Side-chain edits in a nanobody against a DUF5615 family PIN-like protein

The target, a DUF5615 family PIN-like protein from Truepera sp., has the sequence: MKFLTDEHIPPALLRGLLRERPKLDIAEVRKAGLVGKPDPLILERAAAEGRILITRDVSTMPDYAYARVKAGLPMPGVFIWRRKASIGEVLASLLLITAVSQEEEWDQQVIYVPLD

The starting nanobody (VHH) has the sequence: QVQLQESGGGLVQAGGSLRLSCAASGRDFDEFPLGWFRQAPGKEREFVAAIGGSGDRTNYADSVKGRFTISRDNAKNTVYLQMNSLKPEDTAVYYCAAIVQDRDGRFDMYWGQGTQVTVSS

Backbone model:
């Protein structure tokens, strides 16, 4: 399962994921040269690399992701960090998801984490 | 609505074994992925093991690999955690958690109440 994280995802989340899933393929917007790029470009890069986007952008990213789906464009999935959710809650959701799901189960979907 | 109930916790000597169970019940009940987490006093909750809905994918924390085995019996809607070669550092409350798609198509995460495991030296 491949991810792209935006620059607002706390490093503690990435450390927690990689501690339990050391072979997870996680790209970071900061390290990929995508800081300051518009949401549609970030989604295009995620799609080109087959990555699920993890983001704290609850305001505009969902609309852009849905627009890609309606246009029939590739969108491997978007996981949105719920505004008031703790790192521990989000981490528990992502650890269970990555342990037991296939990448294609999230294709074309926008999912809020933690899962309810 | 899904309800999860853990059982099988208790006191055991180091080197001993326990088997935990997580039984699921609910209205719109399908096969669902399940994980075990644990929390020791004064520590953050940590991942232990997970199993996919069909049982064909399993995953373990490094600290338990080779000692713990997760399995499921879908006819009984129950997931098991077989814990062998227990160590005092395995002492914690063990929680099961499941990812379930509700009738609105949303994914929800449900937690059990927890079961205490105590490993004495």
């Amino acid at each position: 399962m491949k991810f792209l994280t935006d620059e607002h995802i706390p490093p503690a989340l990435l450390r927690g994921l990689l501690r339990e899933r050391p072979k997870l393929d996680i790209a970071e917007v900061r390290k990929a040269g995508l800081v300051g790029k518009p949401d549609p470009l970030i989604l295009e890069r995620a799609a080109a690399e087959g990555r699920i986007l993890i983001t704290r952008d609850v305001s505009t990213m969902p609309d852009y992701a849905y627009a890609r789906v309606k246009a029939g464009l590739p969108m491997p999935g978007v996981f949105i960090w719920r505004r008031k959710a703790s790192i521990g809650e989000v981490l528990a959701s992502l650890l269970l998801i990555t342990a037991v799901s296939q990448e294609e189960e999230w294709d074309q979907q926008v999912i809020y984490v933690p899962l309810d | 609505q899904v309800q999860l109930q853990e059982s099988g916790g208790g006191l055991v000597q180091a080197g001993g074994s326990l088997r935990l169970s997580c039984a699921a019940s609910g209205r719109d009940f399908d096969e669902f992925p399940l994980g075990w987490f644990r929390q020791a006093p004064g520590k953050e909750r940590e991942f232990v093991a997970a199993i996919g809905g069909s049982g064909d994918r399993t995953n373990y924390a490094d600290s338990v690999k080779g000692r713990f085995t997760i399995s499921r019996d879908n006819a009984k809607n129950t997931v098991y955690l077989q814990m062998n070669s227990l160590k005092p550092e395995d002492t914690a409350v063990y929680y099961c958690a499941a990812i379930v798609q509700d009738r609105d198509g949303r994914f929800d995460m449900y937690w059990g109440q927890g079961t205490q495991v105590t490993v004495s030296s």

The site on the target is largely helical. It comprises the stretch from Ala92 to Val100, the neighboring Glu20 and Arg21, and a further segment from Ser101 to Asp116 that includes Trp106, Ile111 and Leu115. Numbering is sequential along each chain and follows no antibody scheme. All structures and binding effects here are computed estimates, not measurements. Each trial edits the best design so far, called the reference, and is compared with it.

Trial 1 makes P33H and G35D in CDR1, where Pro33 rests on target Val100 and Gly35 grazes target Leu96. The variant is dropped, as it is predicted to bind far worse. It has no reliably modelled position on the target. A carboxylate beside a leucine is plausibly costly, but either edit could be responsible.

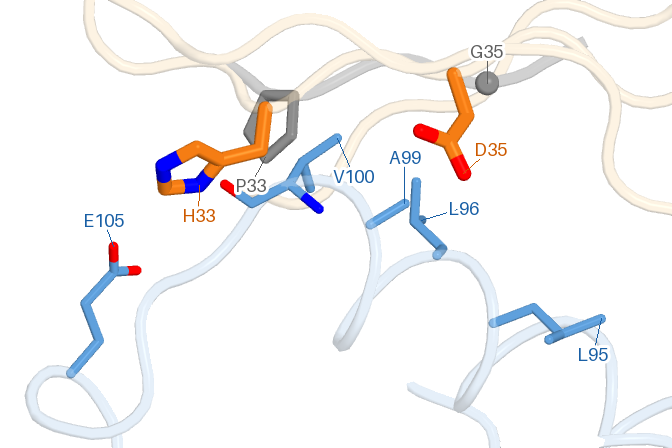
P33H and G35D near target Leu96, Ala99 and Val100, with old side chains in gray, new ones in orange and target residues in blue. Dashes in these pictures mark polar contacts in a single prediction; the text goes by what most predictions agree on, which may be fewer bonds.

Trial 2 evaluates A50D in CDR2, where Ala50 lightly contacts target Leu96, Ala99 and Val100. This binder is predicted to bind more weakly than the reference. Its placement is uncertain, probably because aspartate adds bulk and charge against a nonpolar patch that cannot replace the water it must shed.

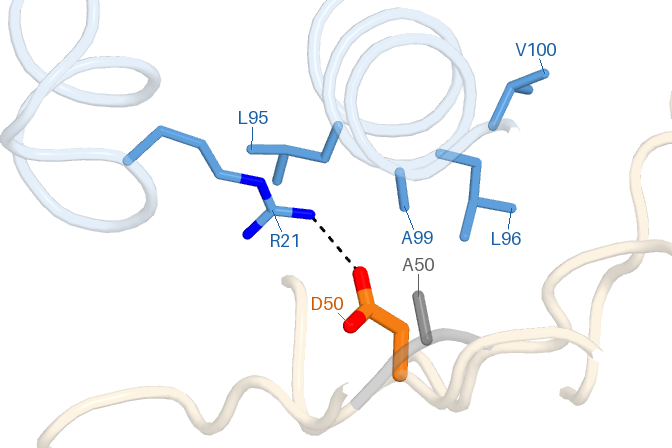
A50D with target Leu96, Ala99 and Val100.

Trial 3 makes L34M in CDR1, at a residue that only brushes target Leu96. The edit is likely a wash and is not kept. Met34 makes the same marginal contact. This position usually points into the nanobody's own core, which may explain why a similar hydrophobic residue changes little.

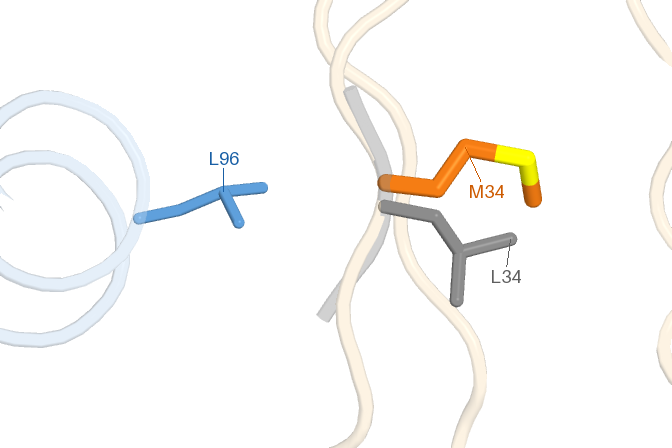
L34M with target Leu96.

Trial 4 makes F107I in CDR3, where Phe107 lies against target Trp106, Ile111 and Leu115. The change seems to hurt predicted binding, and no dependable model of the complex emerges. Isoleucine is still hydrophobic, so the loss suggests that this patch needs the reach or flat face of a ring.

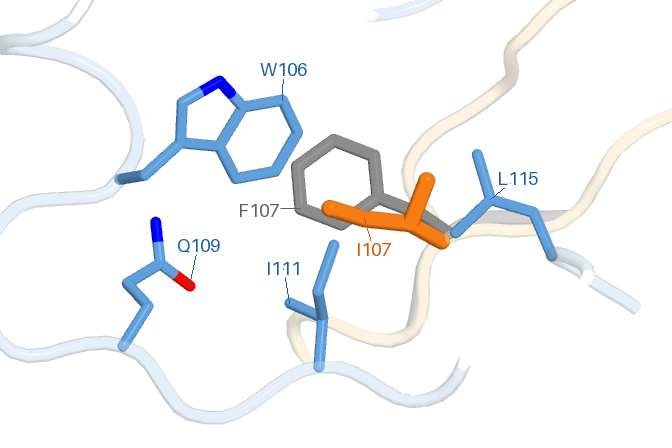
F107I with target Trp106, Gln109, Ile111 and Leu115.

Trial 5 makes F107W, replacing the same phenylalanine on the same patch. Applied to the reference, it yields a binder predicted to be tighter, which becomes the new reference. Trp107 retains the contacts with target Trp106, Ile111 and Leu115, and binder Arg106 gains a salt bridge to target Asp116. Taken with the isoleucine result, this suggests that a broader aromatic surface covers the patch better.

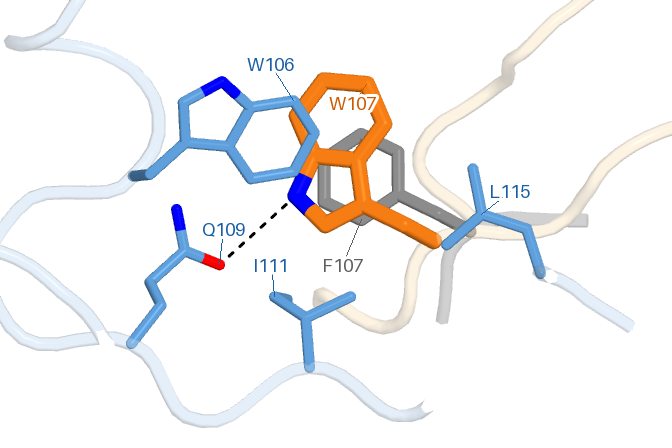
F107W with target Trp106, Gln109, Ile111 and Leu115.

Trial 6 makes A50F, at the CDR2 alanine that lightly contacts target Leu96, Ala99 and Val100. The variant is predicted to bind far worse and is dropped. It cannot be placed with confidence. Since both a charged and a hydrophobic replacement do poorly, lack of room is the simplest shared explanation.

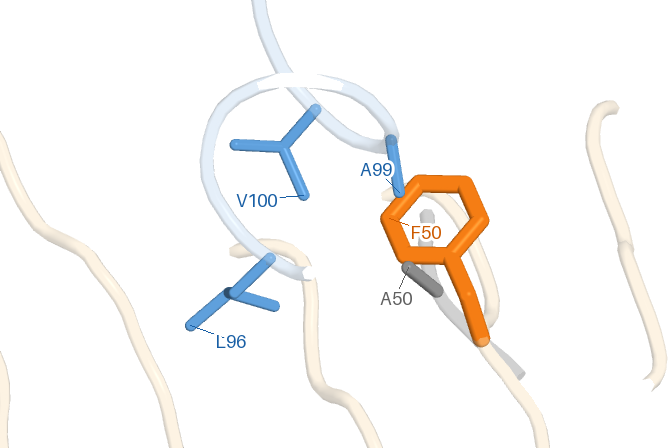
A50F with target Leu96, Ala99 and Val100.

Trial 7 evaluates M109D in CDR3. Met109 sits against target Ser93, Leu96 and Leu115, and its backbone hydrogen bonds to that of target Asp116. This binder is predicted to bind much more weakly than the reference, and its arrangement on the target is unresolved. Aspartate probably gives up hydrophobic packing while bringing negative charge near the target's acidic end.

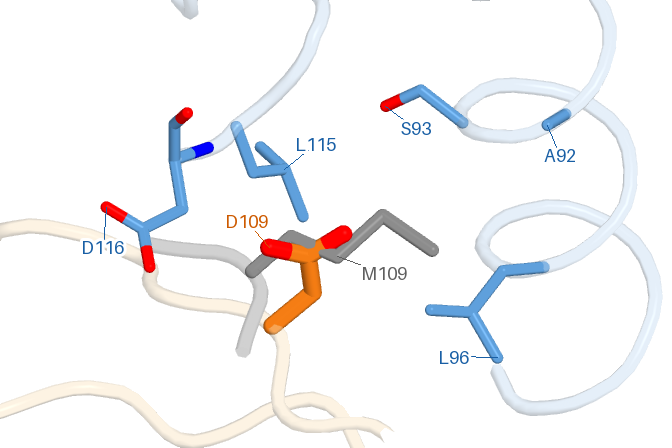
M109D with target Ser93, Leu96, Leu115 and Asp116.

Trial 8 combines G52Q in CDR2 with D108T in CDR3. Gly52 grazes target Val100, and Asp108 grazes target Leu115 and Asp116. The pair is likely a wash, and the reference stands. Gln52 lies on target Val100 and hydrogen bonds to its backbone, and Thr108 meets target Asp116, but binder Phe47 loses its packing against target Arg21. The gains and the loss may cancel, so added contacts need not mean a better design.

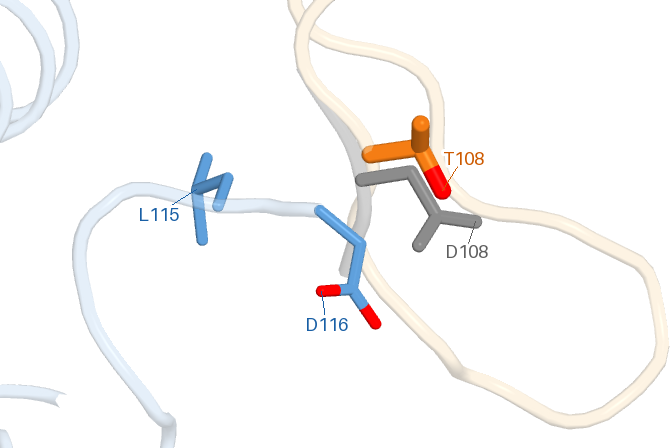
D108T with target Leu115 and Asp116.

Trial 9 makes A97V at the base of CDR3, where Ala97 just reaches target Leu96. The change seems to hurt predicted binding severely, leaving no trustworthy placement. Branched valine probably crowds the target leucine or nearby binder residues. A light contact does not necessarily mean that there is space to fill.

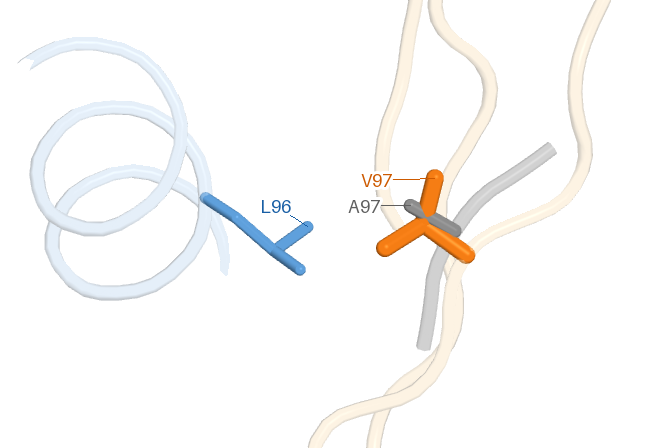
A97V with target Leu96.

Trial 10 makes Q101D in CDR3, where Gln101 brushes target Gln109. The edit yields a binder predicted to be looser and is discarded. Asp101 has no persistent target contact, and binder Arg106 loses both its salt bridge to target Asp116 and its proximity to the like-charged target Arg82. The new acid may redirect that arginine or alter the loop, although these opposing changes leave the cause unclear.

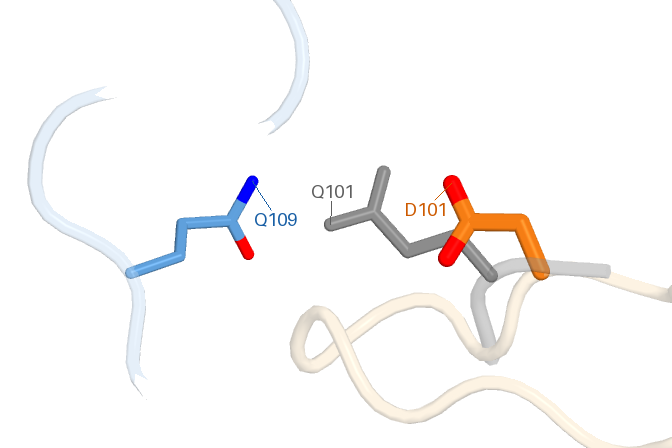
Q101D with target Gln109.

Trial 11 makes D108H, at the CDR3 aspartate that grazes target Leu115 and Asp116. The variant is predicted to bind better and is kept as the reference. His108 hydrogen bonds to the backbone of target Asp116, so the likely benefit is a new polar contact where two acids used to meet. Removing the charge may not suffice, since threonine brought no net gain alongside G52Q. Binder Arg106 again parts from target Asp116 and Arg82, which suggests that its salt bridge is dispensable.

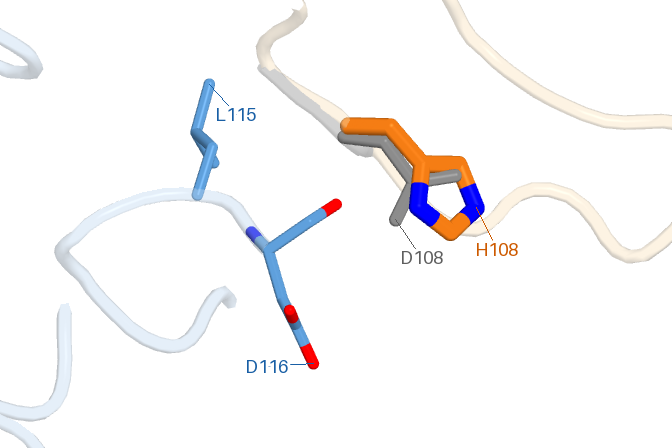
D108H with target Leu115 and Asp116.

Trial 12 evaluates G35Y in CDR1 with N59R in CDR2. Gly35 grazes target Leu96, while Asn59 rests on target Ala99 and hydrogen bonds to its backbone. This binder is predicted to bind far more weakly than the reference and has no reliable placement. Tyrosine may collide with target Leu96, and arginine may be repelled by target Arg21, but the effects cannot be separated.

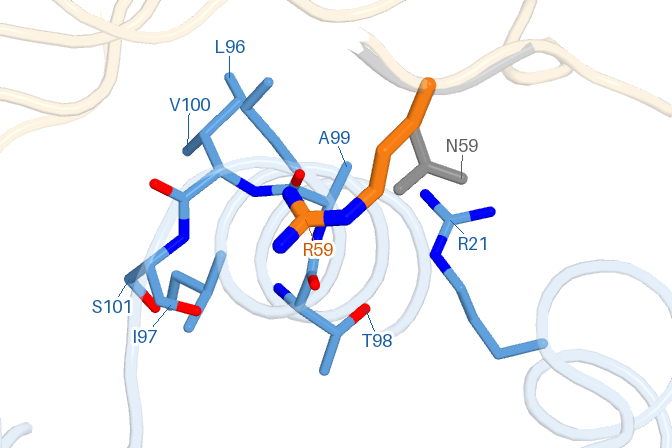
N59R overlaid on the reference pose, with target Arg21, Leu96, Ala99 and Val100.

Trial 13 makes N59Y, replacing the same asparagine at target Ala99. The edit is likely a setback. Tyr59 lies against target Arg21 and Ala99, and hydrogen bonds to the backbone of target Glu20 instead of Ala99. Across the interface, binder His108 loses its bond to target Asp116. Accommodating the ring may nudge the binder enough to cost that distant contact.

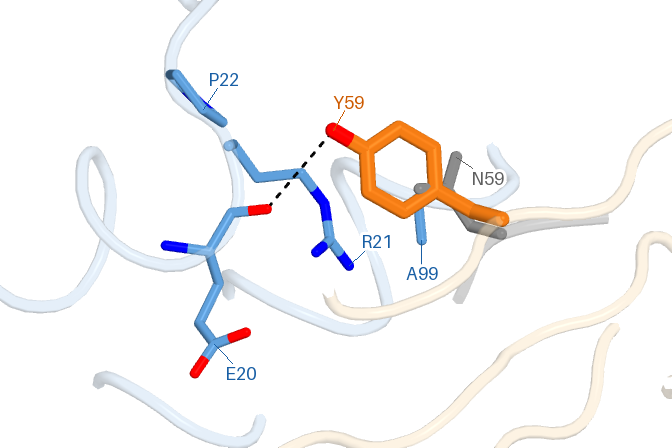
N59Y with target Glu20, Arg21, Pro22 and Ala99.

Trial 14 makes G53P in CDR2, at a glycine with no lasting target contact. The change seems to hurt predicted binding. Pro53 makes no lasting contact either, yet the bond from binder His108 to target Asp116 disappears. Proline restricts the backbone far more than glycine does, so an indirect effect through loop shape is plausible.

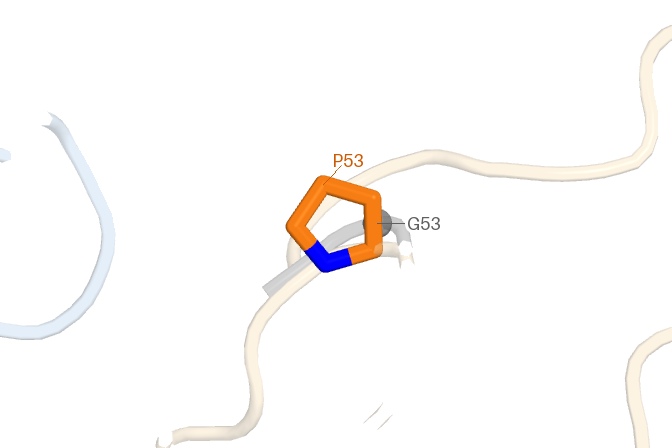
G53P, with no target residue near enough to be drawn.

Trial 15 combines F32W and P33L in CDR1. Phe32 has no persistent target contact, and Pro33 rests on target Val100. Together the edits yield a binder predicted to be tighter, and both enter the reference. Leu33 reaches target Val100 and Ser101, while Trp32 still lacks a steady contact. Binder Ala50 now packs against target Val100, and binder Asn59 regains a hydrogen bond to target Arg21 seen in the starting design. This side of the interface appears to sit more snugly, though neither edit can be credited alone.

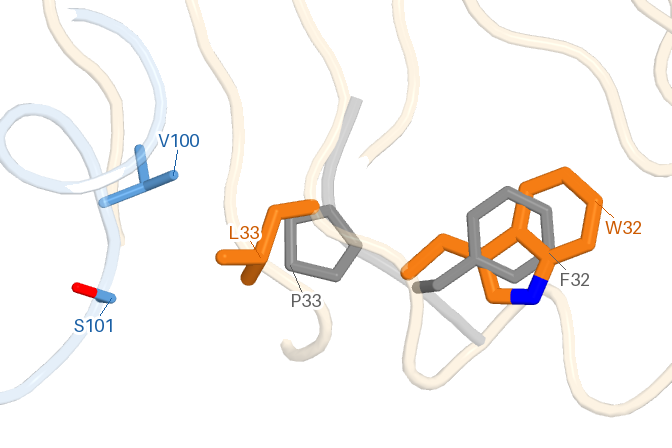
F32W and P33L with target Val100 and Ser101.

Trial 16 combines I51G in CDR2 with A97G in CDR3. Ile51 brushes target Val100, and Ala97 brushes target Leu96. The variant is dropped, with far worse predicted binding. Neither glycine holds a target contact, and the binder shifts. Its Leu33 meets target Glu105 and Trp106, its Phe37 moves from target Ala92 to Ala99, and its Phe47 leaves target Arg21 and Leu95. Removing both side chains probably weakens the internal support for the binding face.

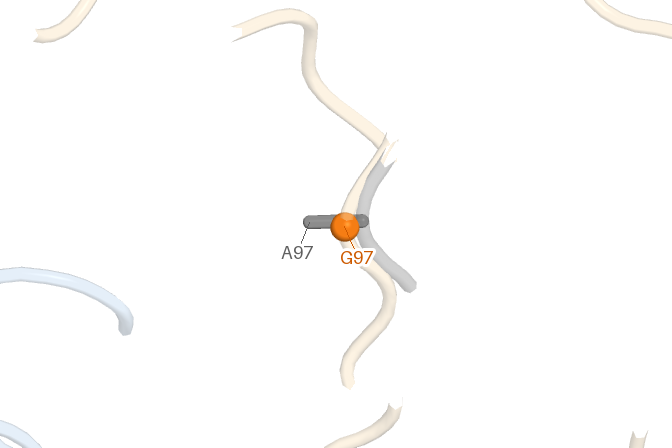
A97G, with the reference overlaid on the variant's pose and no target residue near enough to be drawn.

Trial 17 evaluates G35N in CDR1 with G105S in CDR3. Gly35 grazes target Leu96, and Gly105 grazes target Gln109. This binder is predicted to bind much more weakly than the reference, and its placement is uncertain. Every variant with a side chain at binder position 35 fares very poorly, which points to crowding near target Leu96, although each also carries another edit.

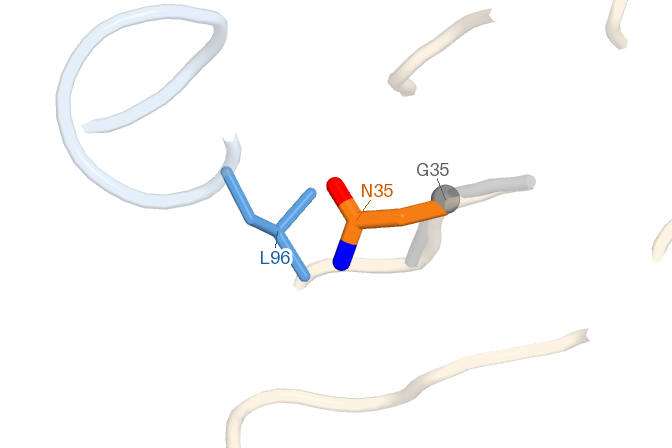
G35N overlaid on the reference pose, with target Leu96.

The best design overall is that of trial 15, carrying F32W, P33L, F107W and D108H. It is predicted to bind far better than the starting nanobody, and its interface is modelled with confidence. Its sequence is: QVQLQESGGGLVQAGGSLRLSCAASGRDFDEWLLGWFRQAPGKEREFVAAIGGSGDRTNYADSVKGRFTISRDNAKNTVYLQMNSLKPEDTAVYYCAAIVQDRDGRWHMYWGQGTQVTVSS

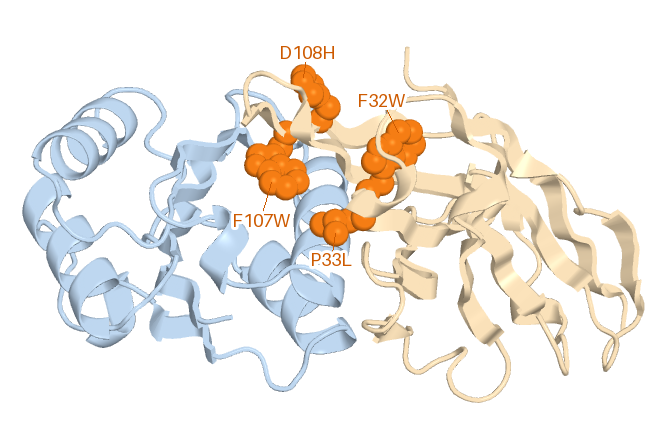
The final complex, with the target in pale blue, the binder in pale orange and the side chains that differ from the start as orange spheres.

The predictions favor a close-fitting hydrophobic face over the target helix around Leu96. Binder Ile99 and Met109 cover target Leu96 and Leu115, framework Phe37 and Trp111 meet target Ala92, and framework Phe47 spans target Glu20, Arg21, Leu95 and Ala99. Of these binder residues only Met109 is tested, so the roles of the others rest on modelled contacts. Binder position 107 does best with a large aromatic, and tryptophan there ends up against target Trp106 and Leu115, with a hydrogen bond to target Gln109. Binder Leu33, introduced together with Trp32, suits target Val100 and Ser101.

Around this core, the predictions favor hydrogen bonding side chains. Binder His108 engages the backbone of target Asp116, binder Arg57 the backbone of target Val100 and Ser101, and the compact binder Asn59 engages target Arg21. They also favor keeping the binder's small Gly35, Ala50 and Ala97 where the target helix comes close. They disfavor added bulk at those positions or at 59, aspartate at 50, 101 or 109, proline at 53, and reducing positions 51 and 97 together to glycine.